A leucine on a strand of the target, a BclA C-terminal domain-containing protein from Eubacteriales, offers both a hydrophobic side chain and an accessible backbone to the nanobody studied here. The structures are computed rather than measured, so read every effect on binding as a prediction.

Target: MSIVPVPGPTGATGPTGPIGPTGPTGTAPAPQALYAVAPAAQTPASAGSSLTFPTNQMVLGTEITHTAGSGDFILTQPGSYEVHYTVNAASSDAPTLASVQLNANGTLVPGSLATNSIATSGKPVLLANTTALTIPGTTTLTLVTNTANTTFTNGSILIHKLS

Starting nanobody: QVQLVETGGGLVQPGGSLKLSCAASGSISDFLQMGWYRQAPGKQRELVATMLSDGASGSEDSVKGRFTISRDNAKNTVYLQMNSLKPEDTAVYYCNAMKLDGTIYHYWGQGTQVTVSS

Co-folded model of the target and the binder:
Amino acid sequence: MSIVPVPGPTGATGPTGPIGPTGPTGTAPAPQALYAVAPAAQTPASAGSSLTFPTNQMVLGTEITHTAGSGDFILTQPGSYEVHYTVNAASSDAPTLASVQLNANGTLVPGSLATNSIATSGKPVLLANTTALTIPGTTTLTLVTNTANTTFTNGSILIHKLS
Amino acid sequence: QVQLVETGGGLVQPGGSLKLSCAASGSISDFLQMGWYRQAPGKQRELVATMLSDGASGSEDSVKGRFTISRDNAKNTVYLQMNSLKPEDTAVYYCNAMKLDGTIYHYWGQGTQVTVSS
Repeated sequence: MSIVPVPGPTGATGPTGPIGPTGPTGTAPAPQALYAVAPAAQTPASAGSSLTFPTNQMVLGTEITHTAGSGDFILTQPGSYEVHYTVNAASSDAPTLASVQLNANGTLVPGSLATNSIATSGKPVLLANTTALTIPGTTTLTLVTNTANTTFTNGSILIHKLS
Repeated sequence: QVQLVETGGGLVQPGGSLKLSCAASGSISDFLQMGWYRQAPGKQRELVATMLSDGASGSEDSVKGRFTISRDNAKNTVYLQMNSLKPEDTAVYYCNAMKLDGTIYHYWGQGTQVTVSS
């Protein structure tokens, strides 16, 4: 009595090849940012004067430098940077304009201008802007007033390298 | 390029009056702000009076009620009426204008001398 062989099931698909080696871990660029604050009142002597920042609240990396109390922010490497600033402005000589801008090596950073009208003596107004710049080499950023007789309080500036 | 020319300075007795004029070479309706500043010997230049583009105007406390800023857009001229003049008002008076053209431009006149003395 012979048993008729039943065809076996189709063989399993061969084993999936081994998972390839994990690709090399990508190296993200080290973060490059600086956040400085100036909470106390300051009254620059003239239009074109830099605001000063006594406190470096956050520093990431080494490519953006600022000496505490200076008005100068040094971008040491080529690349693209984002800059955001805020400050309150008041004057005893209302009505008057208040205005600030960012300068890169003494030249206006396009789009960084902020203006407001102080309608009431001693009542502060906000000046703020966000801008970006691409630099070919070492660059000094300053936040400068376009007006005399303006007292600035509660200032902050954030500089962030994008690439 | 804007040029500003001040006129109307001079010697005046205490209690007297002067009217300063600042003629602009272009339309003053384009300025964000016009104003008068003064500089006494050995002092920093100080703001005296301002006029904003919307017509809001004011003067600093030491001259409030005595000095009035005004304008005539048709003549492209800004004025400073100075009344009840005091010896401490002795200074060079400068016209200033602020214009937005990509950035803030400041234009200054050459100044006009005001001397208040008996």

Numbering is sequential along each chain. Initially, binder Leu32 and Met98 lie against that leucine, target Leu97, while binder Gln33 hydrogen-bonds to its backbone. CDR2 covers target Pro95 and Thr96, and CDR3 reaches target Gln101, Asn146 and Thr147.

Problem: What does T103E+I104F, in CDR3, do to the starting design?

Solution: The variant is predicted to bind better and becomes the running best. Binder Thr103 hydrogen-bonds to target Gln101, whereas Glu103 rests against target Leu108. Binder Phe104 keeps isoleucine's contact with target Asn146 and adds Ser99, and binder Leu100 now meets target Leu113. Broader packing may explain the gain, though neither swap is isolated.

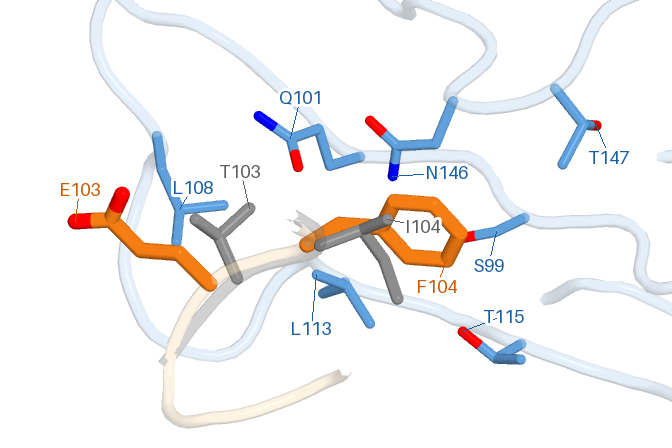
T103E+I104F near target Ser99, Gln101, Leu108 and Asn146, with old side chains gray, new ones orange and target residues blue. In every panel, a dashed line is a polar contact in that particular model; the text goes by what most predictions agree on, which may be fewer bonds.

Problem: How does T50K+F104M+H106R, spanning CDR2 and CDR3, fare?

Solution: It ranks far lower and is dropped. In the running best, binder Thr50 and His106 hydrogen-bond to the target backbone at Pro95 and Asn146, respectively. Long, charged replacements may fit poorly there, and methionine lacks phenylalanine's flat ring, but the variant cannot be placed reliably enough to tell.

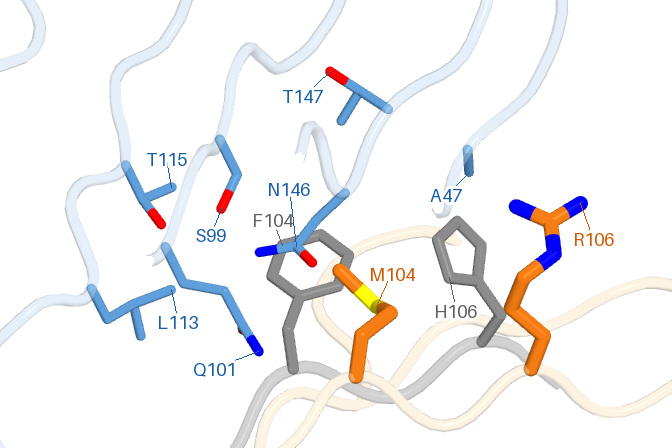
F104M and H106R beside target Ser99, Asn146 and Thr147.

Problem: What follows from L52V+G58L+E103I, in CDR2 and CDR3?

Solution: A much weaker binder is expected, so the running best stands. Beforehand, binder Leu52 covers target Pro95 and Thr96, Gly58 grazes that proline, and Glu103 meets target Leu108. Valine may fall short, or leucine may crowd the space glycine leaves. With the variant's position uncertain, both are guesses.

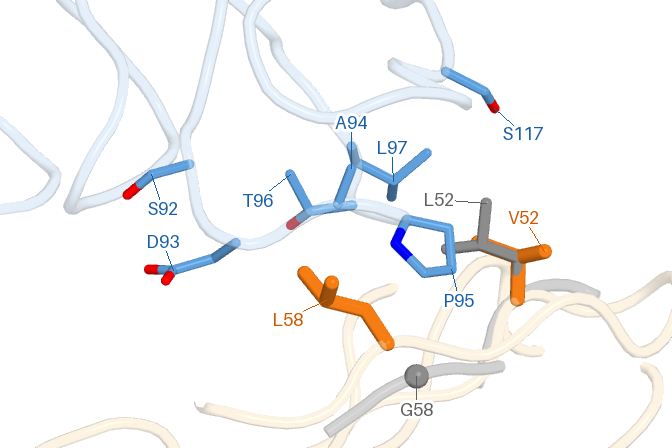
L52V and G58L, overlaid on the earlier pose, near target Asp93, Pro95 and Thr96.

Problem: How does the CDR3 pair L100H+F104I affect the complex?

Solution: It is predicted to destabilize the complex greatly and is discarded. No dependable arrangement emerges. Polar histidine replaces the binder leucine lying against target Leu113, and the ring reaching target Ser99 disappears. The starting design accommodates Ile104, which casts suspicion on histidine or the combination.

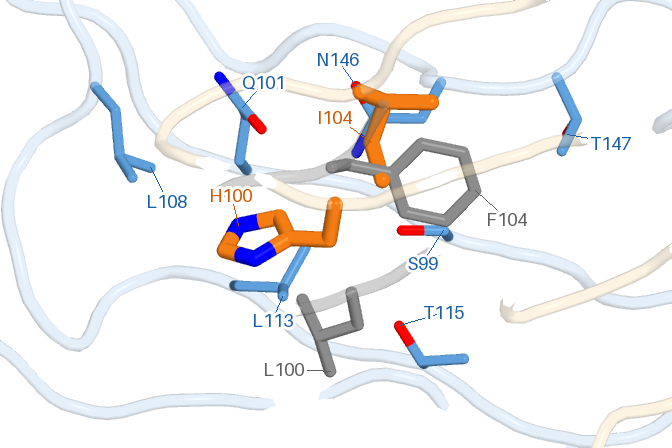
L100H+F104I with target Ser99, Leu113 and Asn146.

Problem: Where does L32N+S57T, in CDR1 and CDR2, rank?

Solution: It ranks higher, and both swaps carry forward. Binder Asn32 only brushes target Leu97, where leucine sat snugly, and binder Thr57 stays as marginal to target Pro95 as serine. In CDR3, Leu100 shifts from target Leu113 to Thr115, and Phe104 takes over target Thr147 from Met98. The swapped residues' own contacts do not explain the gain.

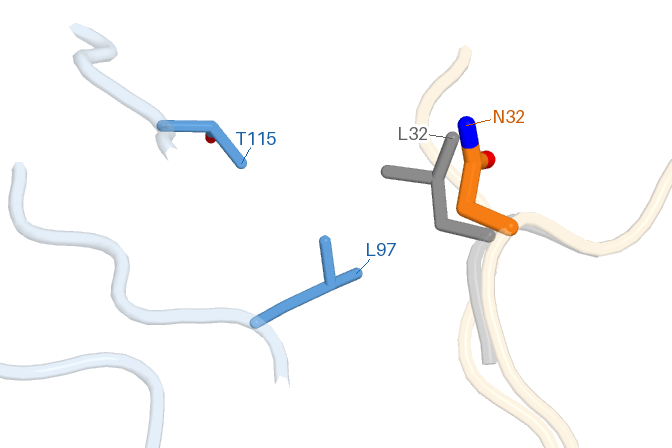
L32N next to target Leu97 and Thr115.

Problem: What is the effect of L100V alone, in CDR3?

Solution: This swap is predicted to stabilize the complex and joins the running best. Binder Leu100 presses against target Thr115, while valine only skims target Leu97, Leu113 and Thr115. A compact hydrophobic side chain may sit more comfortably among them, despite lighter contact.

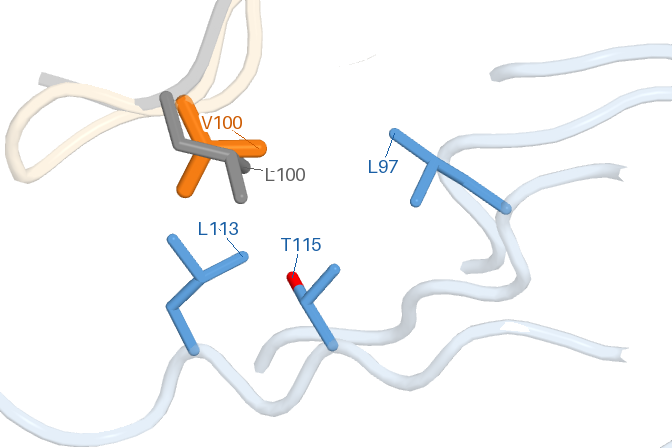
L100V amid target Leu97, Leu113 and Thr115.

Problem: How does G58F+G102D+F104W, in CDR2 and CDR3, compare?

Solution: The variant is predicted to bind far worse and is set aside. The binder's two glycines lie at the fringe of target Pro95 and of target Leu108 and Leu113, while its Phe104 contacts target Leu97, Ser99, Asn146 and Thr147. Added bulk, or a charge beside leucines, could disrupt the fit, but no trustworthy pose shows how.

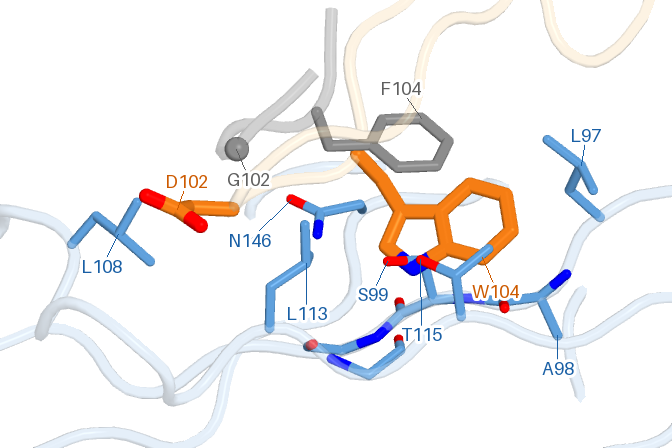
G102D and F104W, overlaid on the earlier pose, near target Ser99, Leu108, Leu113 and Asn146.

Problem: What happens with T50N+L52S+F104H, in the same two loops?

Solution: It ranks far lower, leaving the running best unchanged. The swaps alter the binder's hydrogen-bond partner for target Pro95, remove the leucine covering target Pro95 and Thr96, and bring a more polar ring to target Ser99. Lost hydrophobic packing is a plausible cause, although the new contacts are unknown.

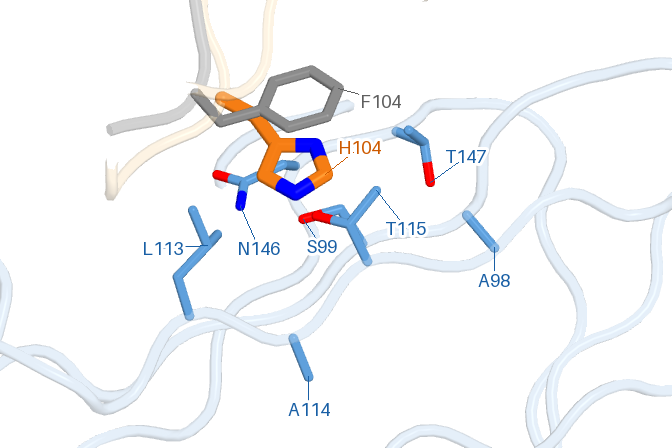
F104H, overlaid on the earlier pose, by target Ser99, Asn146 and Thr147.

Problem: What does Q33Y, in CDR1, do by itself?

Solution: Predicted binding is about the same, and the swap is not adopted. Binder Gln33 lies against target Thr96 and Leu97, hydrogen-bonding to the former and to the latter's backbone. Tyrosine keeps the packing without either bond, so its broad ring may compensate.

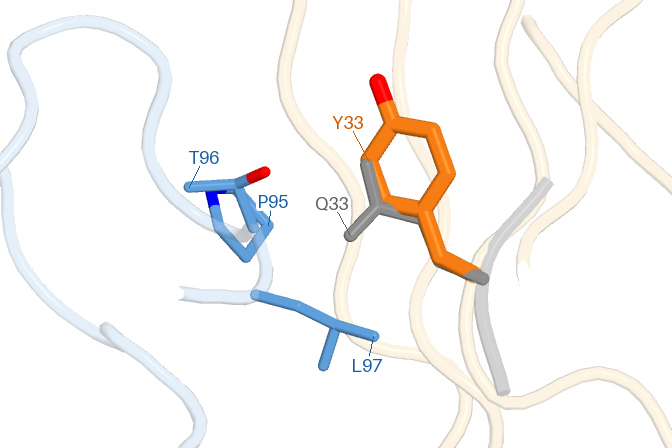
Q33Y beside target Pro95, Thr96 and Leu97.

Problem: How does A56L+G58F+M98N, across CDR2 and CDR3, turn out?

Solution: It is expected to be a weaker binder and is not kept. Binder Leu56 and Phe58 turn glancing contacts with target Pro95 into packing, and the ring also reaches target Asp93 and Ala94. Binder Asn98 largely gives up methionine's hold on target Leu97, although binder Asn32 and Leu52 close in on it. A polar group beside that leucine may cost more than the added contacts repay, but the bulkier CDR2 could also contribute.

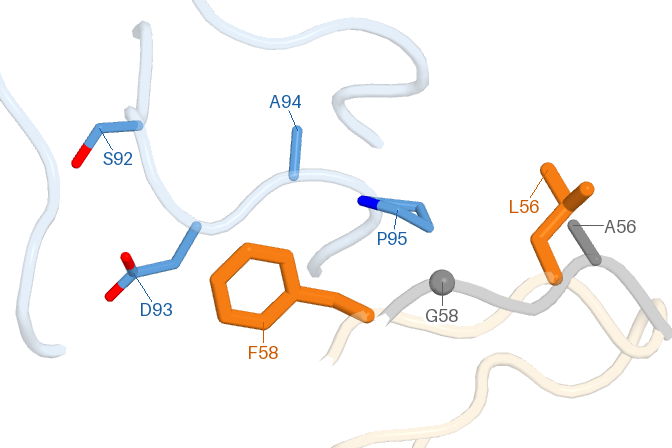
A56L and G58F alongside target Asp93, Ala94 and Pro95.

Problem: What comes of L52A+F104L, in CDR2 and CDR3?

Solution: The pair is predicted to destabilize the complex severely and is dropped. Its binding geometry is unresolved. Alanine probably cannot span target Pro95 and Thr96 as binder Leu52 does, and leucine may not replace the ring's coverage around target Ser99 and Asn146.

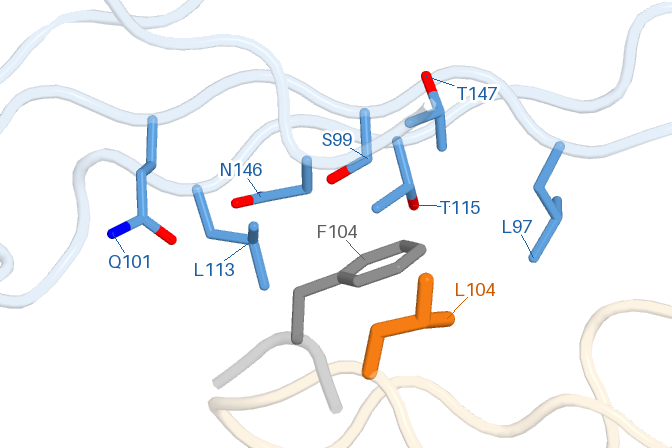
F104L near target Leu97, Ser99, Asn146 and Thr147.

Problem: Where does the single CDR3 swap M98V rank?

Solution: It ranks about level, so the running best stays. Valine, like methionine, rests on target Leu97, suggesting that a short hydrophobic side chain suffices. Binder Leu52 gains packing with target Leu97 and binder Ala56 with target Pro95, while binder Gln33 loses its packing with target Thr96.

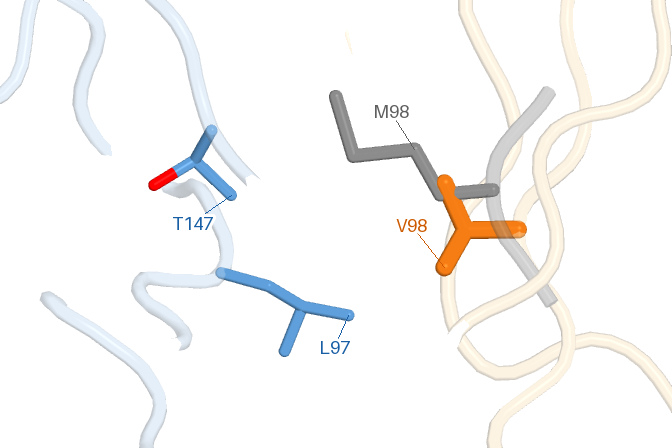
M98V with target Leu97 and Thr147.

Problem: What does Q33Y+T57S, in CDR1 and CDR2, change?

Solution: Expected binding hardly moves, and neither swap is retained. Tyrosine again gives up glutamine's hydrogen bonds, and binder position 57 still just grazes target Pro95. Binder Asn32 and Val100 settle against target Leu97 and Thr115, respectively. Meanwhile binder Phe104 leaves target Leu97, and binder His106 loses its bond to target Asn146. These changes may cancel.

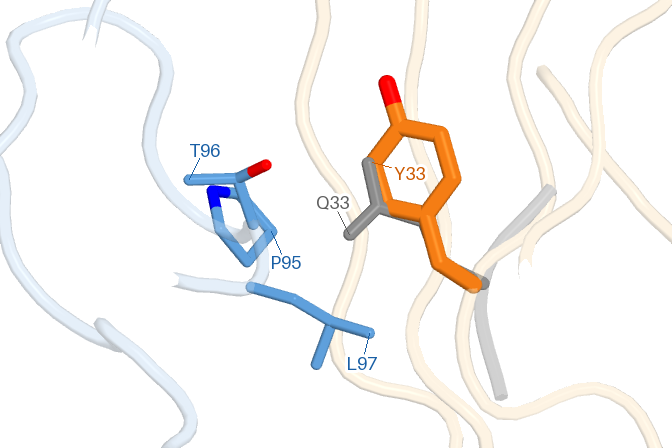
Q33Y shown with target Pro95, Thr96 and Leu97.

Problem: How does Q33Y+M98V+H106E, in CDR1 and CDR3, fare?

Solution: The variant is expected to be a stronger binder and becomes the running best. Binder Tyr33 and Val98 preserve packing with target Leu97, while binder Glu106 drops histidine's bond to target Asn146 and finds no lasting partner. Binder Ala56 and Val100 gain target Pro95 and Thr115, respectively, as binder Phe104 releases Leu97. Since Q33Y and M98V are each neutral alone, H106E or the combination seems responsible, for reasons the contacts leave unclear.

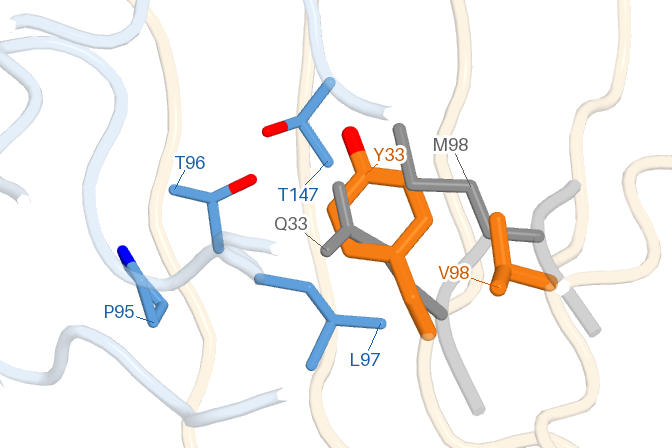
Q33Y and M98V around target Thr96, Leu97 and Thr147.

Problem: What results from T57S+F104Y, in CDR2 and CDR3?

Solution: It is predicted to bind about equally well, and the running best holds. Binder Ser57, like threonine, scarcely reaches target Pro95. Binder Tyr104 meets target Ser99, Asn146 and Thr147 just as phenylalanine does, suggesting that the shared ring does the work.

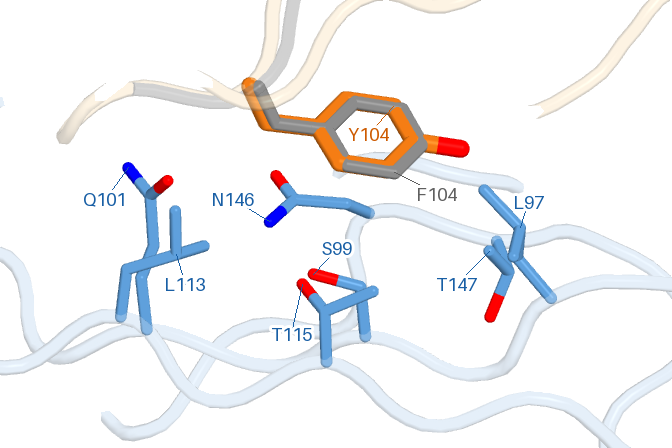
F104Y beside target Ser99, Asn146 and Thr147.

The overall best carries L32N+Q33Y+S57T+M98V+L100V+T103E+I104F+H106E. It ranks far higher than the start, and its interface is modeled with confidence.

Final nanobody: QVQLVETGGGLVQPGGSLKLSCAASGSISDFNYMGWYRQAPGKQRELVATMLSDGATGSEDSVKGRFTISRDNAKNTVYLQMNSLKPEDTAVYYCNAVKVDGEFYEYWGQGTQVTVSS

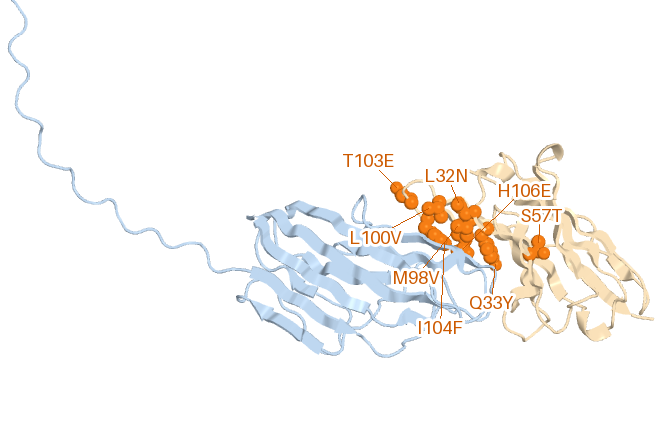
The whole final complex, with the target pale blue, the binder pale orange and side chains that differ from the start as orange spheres.

For this target, the predictions favor a binder that surrounds target Pro95, Thr96 and Leu97 with mostly hydrophobic packing. Binder Leu52 spans all three, and binder Thr50 hydrogen-bonds to the proline's backbone. Binder position 33 accepts glutamine or tyrosine, position 98 methionine or valine, and position 32 can be asparagine.

In the binder's CDR3, they favor phenylalanine or tyrosine at 104, against target Ser99, Asn146 and Thr147, and valine over leucine at 100, beside target Thr115. Glutamates at binder 103 and 106 belong to favored combinations, though neither is tested alone. In the framework, Leu47 contacts target Asp93, and Glu60 puts a like charge near it, a possible but untested liability.

The predictions disfavor variants that shrink binder Leu52, replace Thr50, enlarge Gly58 or Gly102, put polar residues at 98 or 100, or give 104 an aliphatic side chain, histidine or tryptophan. Each of these warnings comes from combined swaps, so the blame on any one position remains an inference.